Nanobody substitutions against bacterial 6-phospho-beta-glucosidase

This site on bacterial 6-phospho-beta-glucosidase offers a binder mostly polar chemistry: glutamates, lysines, a glutamine and exposed loop backbone. Water already solvates such groups well, so a nanobody that covers them has to compensate for the water it displaces. All structures and binding effects described here were predicted by computation, and none was measured.

Target sequence: MQALKIAVIGGGSSYTPELIEGIIVRYEQLPVTELALVDVESGREKVEIIAALTRRMLKHKGLEQVAVSVHFTLDEAIRGASFVLTQLRVGQAGGARRR

Starting nanobody sequence: QVQLVESGGGSVQPGESLRLSCQASGRLSDFLNVAWYRQAPGKQRELVARISRSGSTDYGDSAWGRFTISRDNTRNTVYLQMTSLNVEDTAVYYCNGIQRRGDSPGDLDYYWGRGTQVTVSS

Structure prediction before any mutation:
């Protein structure tokens, strides 16, 4: 089987479970082999809770073959990814962000 | 070599029941999951039901509420009990199993049976 990795940038987001559910529902059309959740170190607790939830969702669907990984560097998360999904919130005018 | 063999298909009338069997030549517990798929002429293959090694089940939309998947590890067999059959259930039913063969996420082996025909007609 061909490897199919999806990286989710901002994996600790409260929207990530809905995104994961959408991926799981479409498993037969897009048979993912790995879901890589990446966030900043300060979001570790939340992204790890979401990874555990993701593993439970997969188990309930009988899809334990799908690996769930957690990362805190972008390079590690996107290495070998077939798709990269981002949960970007734009709250700054014209890209003049200072933060 | 691991094989999955389906049996129990046949011709029935609408409203009747059938039980399909998928027997593994090796240990059923070696599969992460076993699933039934079906394919009618001119249609894409679709999931009917899946059962994991731990016993968790999932059902395709067309099967929900009418079909039940179960497993018997001592007989190395997965069953699909089909009830309230209608003509849209006419298809070849395939057994599928997944085994992990290595440490990488993509190191999965997929096993398919040859299929068993179910025909529902009045």
């Amino acid at each position: 089987m061909q490897a199919l990795k999806i990286a989710v940038i901002g994996g600790g987001s409260s929207y990530t479970p809905e995104l994961i559910e959408g991926i799981i529902v479409r498993y037969e059309q897009l048979p993912v082999t790995e879901l890589a959740l990446v966030d900043v170190e300060s979001g570790r607790e939340k992204v790890e809770i979401i990874a555990a939830l993701t593993r439970r969702m997969l188990k309930h669907k009988g899809l334990e073959q799908v690996a769930v990984s957690v990362h805190f560097t972008l390079d590690e998360a996107i290495r070998g990814a077939s798709f990269v999904l981002t949960q970007l919130r734009v709250g700054q005018a014209g890209g003049a962000r200072r933060r | 070599q691991v094989q999955l063999v389906e049996s129990g298909g046949g011709s029935v009338q609408p409203g009747e029941s059938l039980r399909l069997s998928c027997q593994a030549s090796g240990r059923l517990s070696d599969f992460l999951n076993v699933a039934w798929y079906r394919q009618a002429p001119g249609k894409q293959r679709e999931l009917v039901a899946r059962i994991s090694r731990s016993g968790s089940t999932d059902y395709g939309d067309s099967a929900w509420g009418r079909f039940t998947i179960s497993r018997d590890n001592t007989r190395n067999t997965v069953y699909l009990q089909m009830t309230s059959l209608n003509v849209e259930d006419t298809a070849v039913y395939y057994c599928n199993g997944i085994q992990r063969r290595g440490d990488s996420p993509g190191d999965l082996d997929y096993y398919w049976g040859r299929g068993t025909q179910v025909t529902v007609s009045s």

Numbering is sequential along each chain, with no antibody scheme applied. At the start, nanobody framework residues Y37 and L47 lay against target E28, while N33 in CDR1 hydrogen-bonded to target Q65 and the G62 backbone. Each candidate carried one substitution in the nanobody and was compared with the template, the best design up to that point.

Y110R, in CDR3, ranked lower than the starting template. The tyrosine had rested against target M1 and hydrogen-bonded to target Y27. The arginine could not be placed reliably, so disruption of those contacts is only a possible explanation.

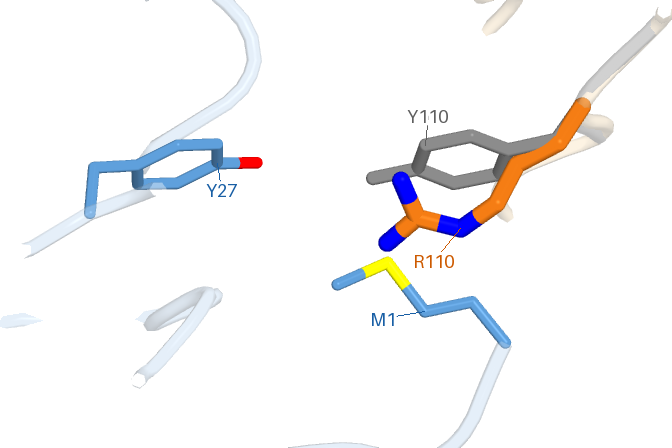
Y110R overlaid on the template pose, with the old side chain in gray, the new one in orange and target M1 and Y27 in blue. Here and below, any dashes link polar atoms that lie close in one sampled model; a bond that most other predictions lack is treated as absent in the text.

Y110F was predicted to diminish binding greatly. Phenylalanine keeps the ring but lacks the hydroxyl, which suggests that the hydrogen bond to target Y27 mattered in this template, although the new geometry was uncertain.

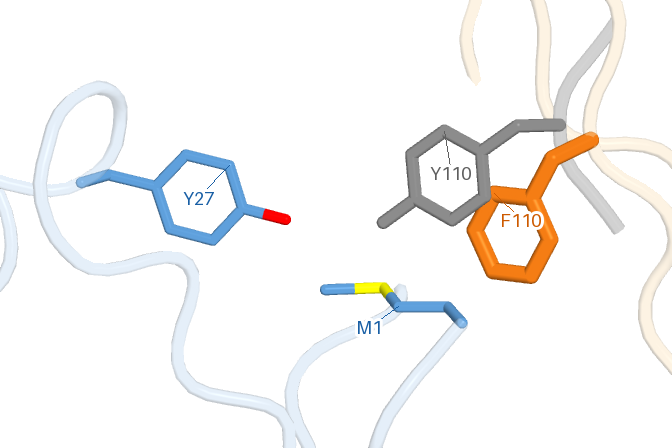
Y110F overlaid on the template pose, with target M1 and Y27.

Y110L also ranked far lower. Leucine could in principle offer a nonpolar surface to target M1, but its side chain cannot hydrogen-bond to Y27. No dependable structure emerged to show what it retained.

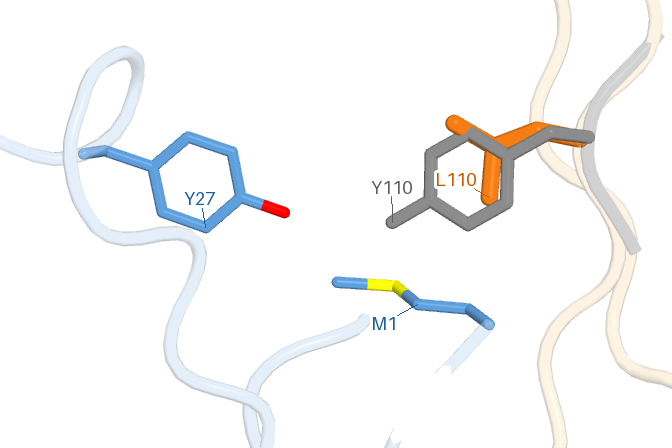
Y110L superimposed on the template, beside target M1 and Y27.

The calculation strongly disfavored R100Q in CDR3. Arginine had donated a hydrogen bond to the backbone of target Q65. The shorter, neutral glutamine may have been unable to reach it, though its position remained unsettled.

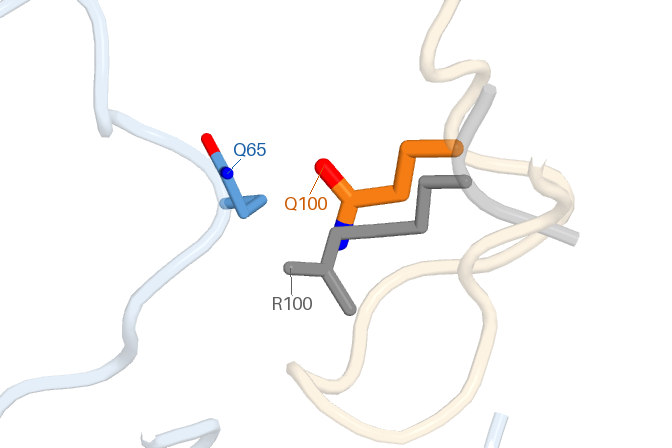
R100Q overlaid on the template pose, with target Q65.

L108V, in the same loop, was predicted to bind worse. Leucine had lain against target Q65, and valine, shorter and branched nearer the backbone, may have covered it less well. The model was too uncertain to confirm this.

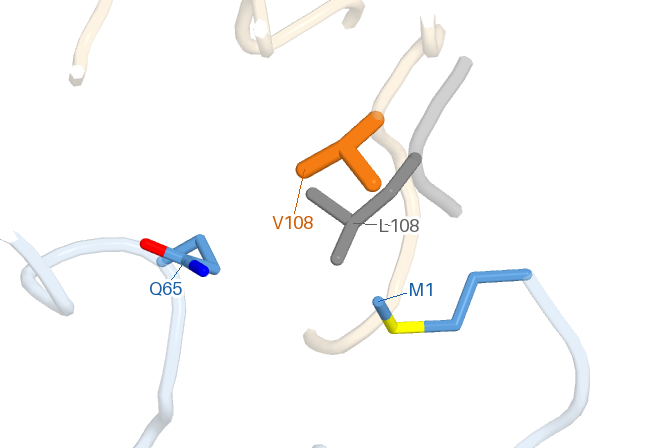
L108V with target M1 and Q65.

R50S, in CDR2, was computed to be highly unfavorable. Arginine had linked two parts of the target, forming a salt bridge with helical E28 while hydrogen-bonding to the K61 backbone and touching G62 and L63. The candidate had no trustworthy placement, but serine lacks both the charge and the length for that role.

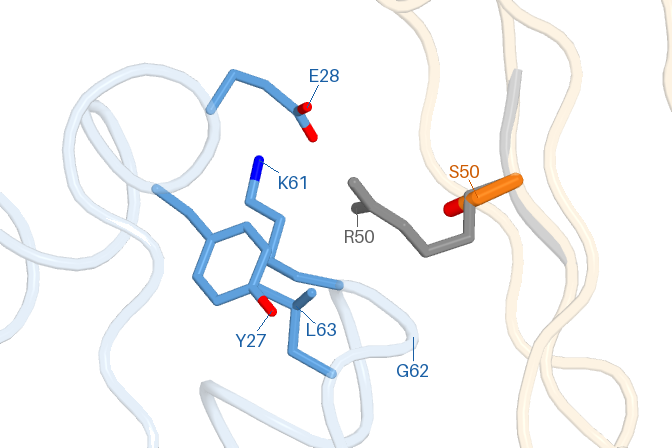
R50S overlaid on the template pose, with target Y27, E28, K61, G62 and L63.

I98H, in CDR3, ranked far lower. Isoleucine had supplied a nonpolar surface for target Q65. A flat, polar imidazole may have fitted that space poorly, although its contacts could not be established.

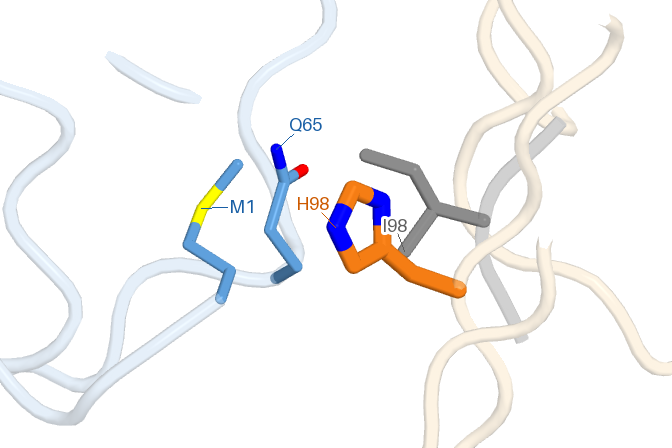
I98H with target M1 and Q65.

L108Y was predicted to bind much worse. It put a bulky aromatic ring where leucine had met target Q65. Crowding is plausible, but the calculation did not settle on a binding arrangement.

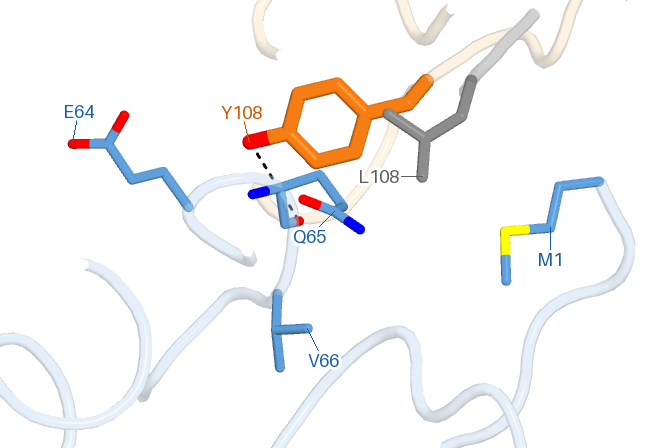
L108Y with target M1, E64, Q65 and V66.

I98L was strongly disfavored by the calculation. Leucine matches isoleucine in size and hydrophobicity, yet it gave no reliable complex. Together with the histidine result, this suggests that isoleucine's particular shape mattered, either against target Q65 or in supporting CDR3.

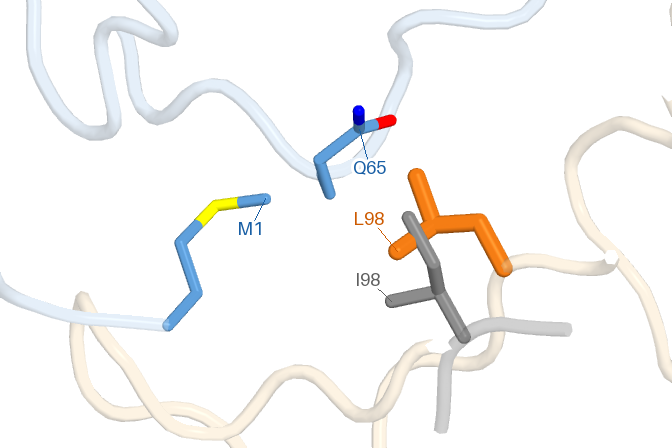
I98L with target M1 and Q65.

D58Q, in CDR2, was predicted to diminish binding sharply. Aspartate had sat against target K61 and formed a salt bridge with it. Glutamine's placement was unclear, but a neutral amide cannot preserve that charge pairing, which was probably the cost.

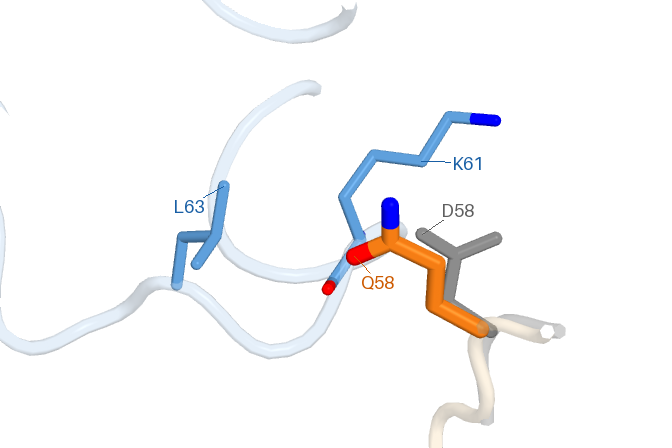
D58Q with target K61 and L63.

Y110D ranked far below the template. A short carboxylate seems a poor replacement for a ring that had spanned target M1 and Y27, particularly beside the nonpolar methionine side chain. Its actual contacts were left undetermined.

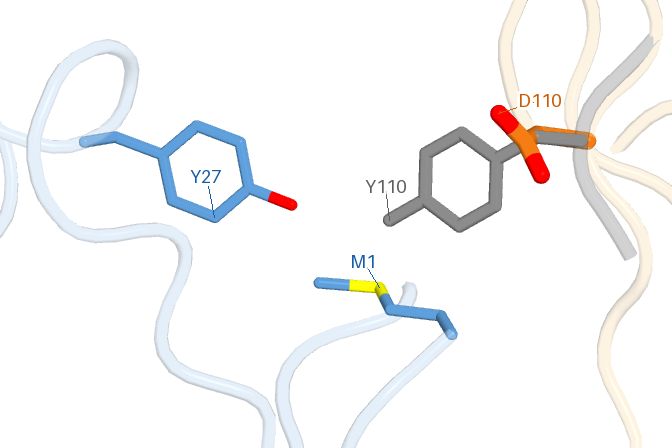
Y110D superimposed on the template, beside target M1 and Y27.

L108H was computed to be very unfavorable. As with tyrosine, a rigid ring with polar atoms replaced the aliphatic contact with target Q65. A shape mismatch could explain both results, but neither came with a dependable structure.

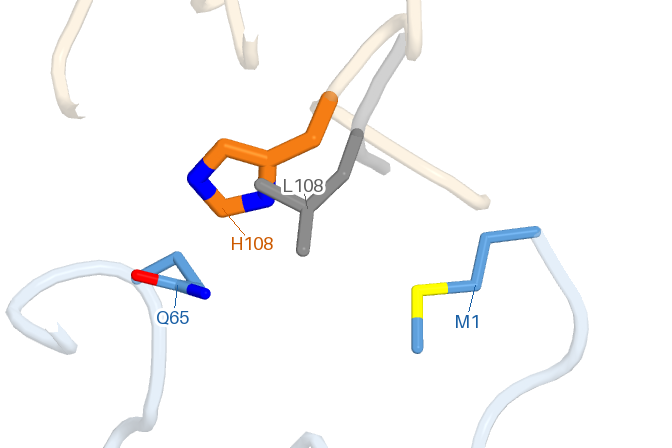
L108H overlaid on the template pose, with target M1 and Q65.

S56Y, in CDR2, was predicted to boost binding. Serine had hydrogen-bonded to the backbone of target K59 and touched H60. Tyrosine gave up that bond and lay against both helical residues. A broad ring can cover lysine's methylene groups and a neighboring histidine, which apparently outweighed the lost bond. This candidate became the template.

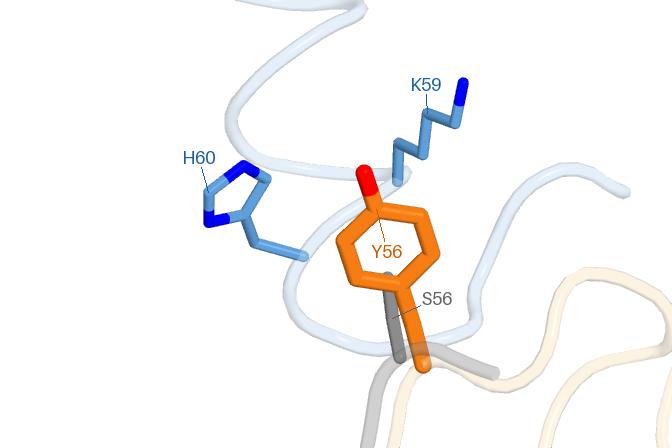
S56Y with target K59 and H60.

P105Y, in CDR3, ranked far lower than the S56Y template. Proline had nestled against target strand residues E34 and A67. Tyrosine adds bulk and removes proline's backbone restraint, and with no reliable model the two effects could not be separated.

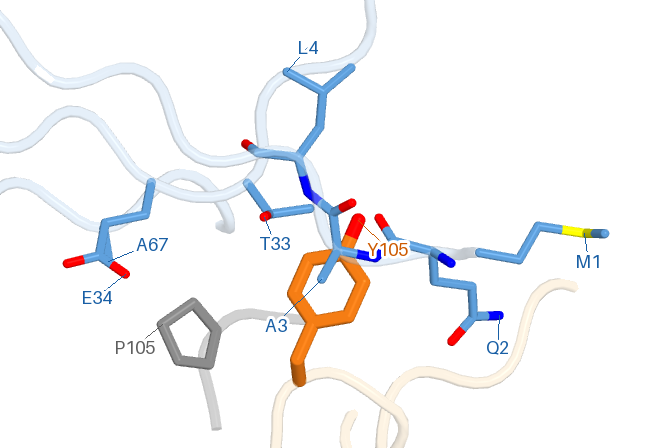
P105Y overlaid on the template pose, with target M1, Q2, A3, L4, T33, E34 and A67.

The calculation disfavored L108N. Asparagine kept leucine's contact with target Q65 and added a hydrogen bond to its backbone. Target E64 also gained a salt bridge from nanobody R53 and a hydrogen bond to its backbone from nanobody R100. However, nanobody R50 lost its bond to the target K61 backbone and its contacts with G62 and L63. The new polar interactions apparently did not repay those losses.

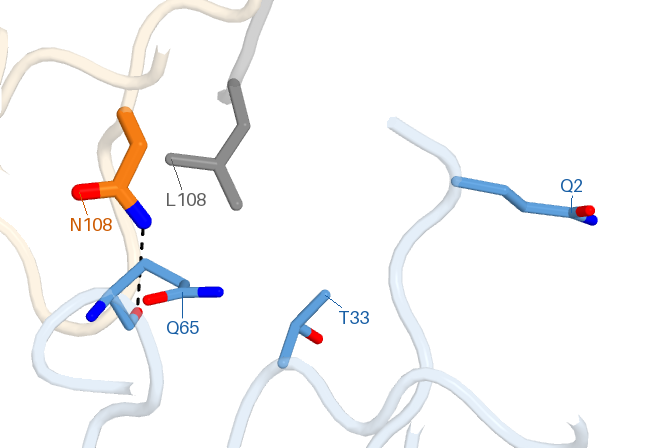
L108N with target Q2, T33 and Q65.

Y110R, now made on the S56Y template, was predicted to bind better. Here the tyrosine had only grazed target Y27, so there was probably less to lose than in the starting design. Arginine lay against target M1, a contact its long aliphatic stem can support. Nanobody I98 also gained contact with M1, nanobody L108 formed a backbone-to-backbone hydrogen bond with it, and nanobody S52 met target G62. The benefit may have come partly from this wider adjustment. S56Y/Y110R became the template.

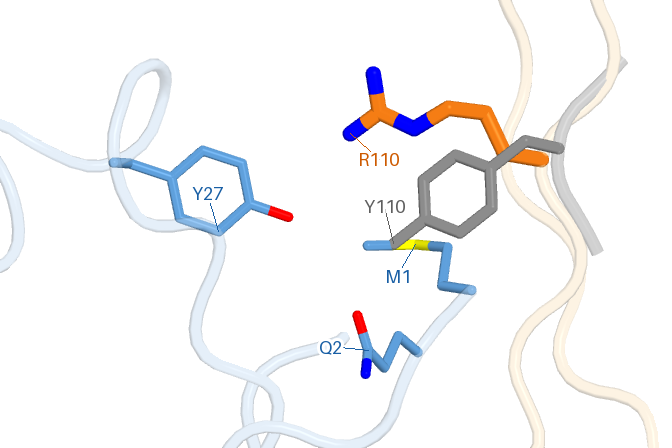
Y110R with target M1, Q2 and Y27.

L32Y, in CDR1, ranked higher than that template. Leucine had touched target Q65, whereas tyrosine covered both E64 and Q65. The larger ring probably extended the packing along this loop while its hydroxyl remained compatible with the polar surroundings. The substitution was kept.

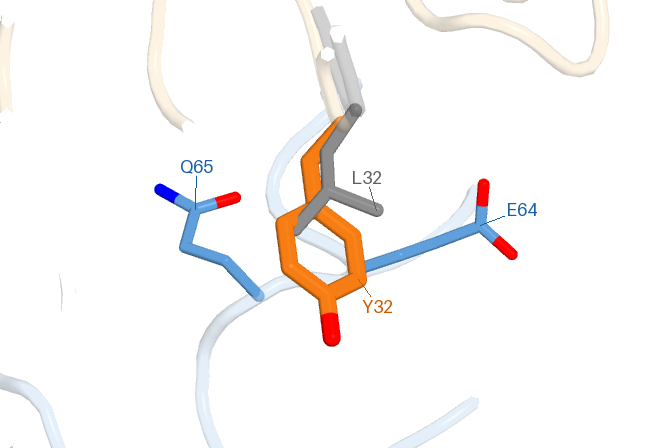
L32Y with target E64 and Q65.

The best design overall was L32Y/S56Y/Y110R, which ranked far higher than the start and had a confidently predicted interface. Its model also showed nanobody S54 hydrogen-bonding to target E64, and nanobody L108 resting against target M1 and T33 as well as Q65.

Final nanobody sequence: QVQLVESGGGSVQPGESLRLSCQASGRLSDFYNVAWYRQAPGKQRELVARISRSGYTDYGDSAWGRFTISRDNTRNTVYLQMTSLNVEDTAVYYCNGIQRRGDSPGDLDRYWGRGTQVTVSS

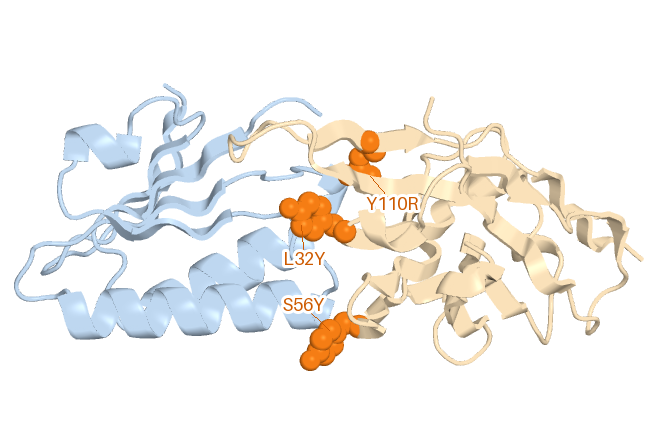
The final complex, with the target in pale blue, the nanobody in pale orange and the L32Y/S56Y/Y110R side chains as orange spheres.

Overall, the predictions favored a binder that pairs with the target's helical charges and surrounds its Q65 loop. On the nanobody, that meant a long, positive R50 for target E28 and the K61 backbone, an acidic D58 for target K61, and R100 reaching the target Q65 backbone. Aliphatic I98 and L108 were preferred against target Q65, as was compact P105 against the strands. Nanobody N33, Y37 and L47 kept their contacts but were never varied.

The predicted gains came from tyrosines at nanobody positions 32 and 56, each covering two adjacent target residues, and from arginine at 110 beside target M1, which was favored only once Y56 was present. The calculations argued against neutralizing positions 50, 58 or 100, reshaping 98, 105 or 108 even conservatively, and replacing Y110 while it still hydrogen-bonds to target Y27. They also disfavored adding polar contacts at the expense of those already made by nanobody R50.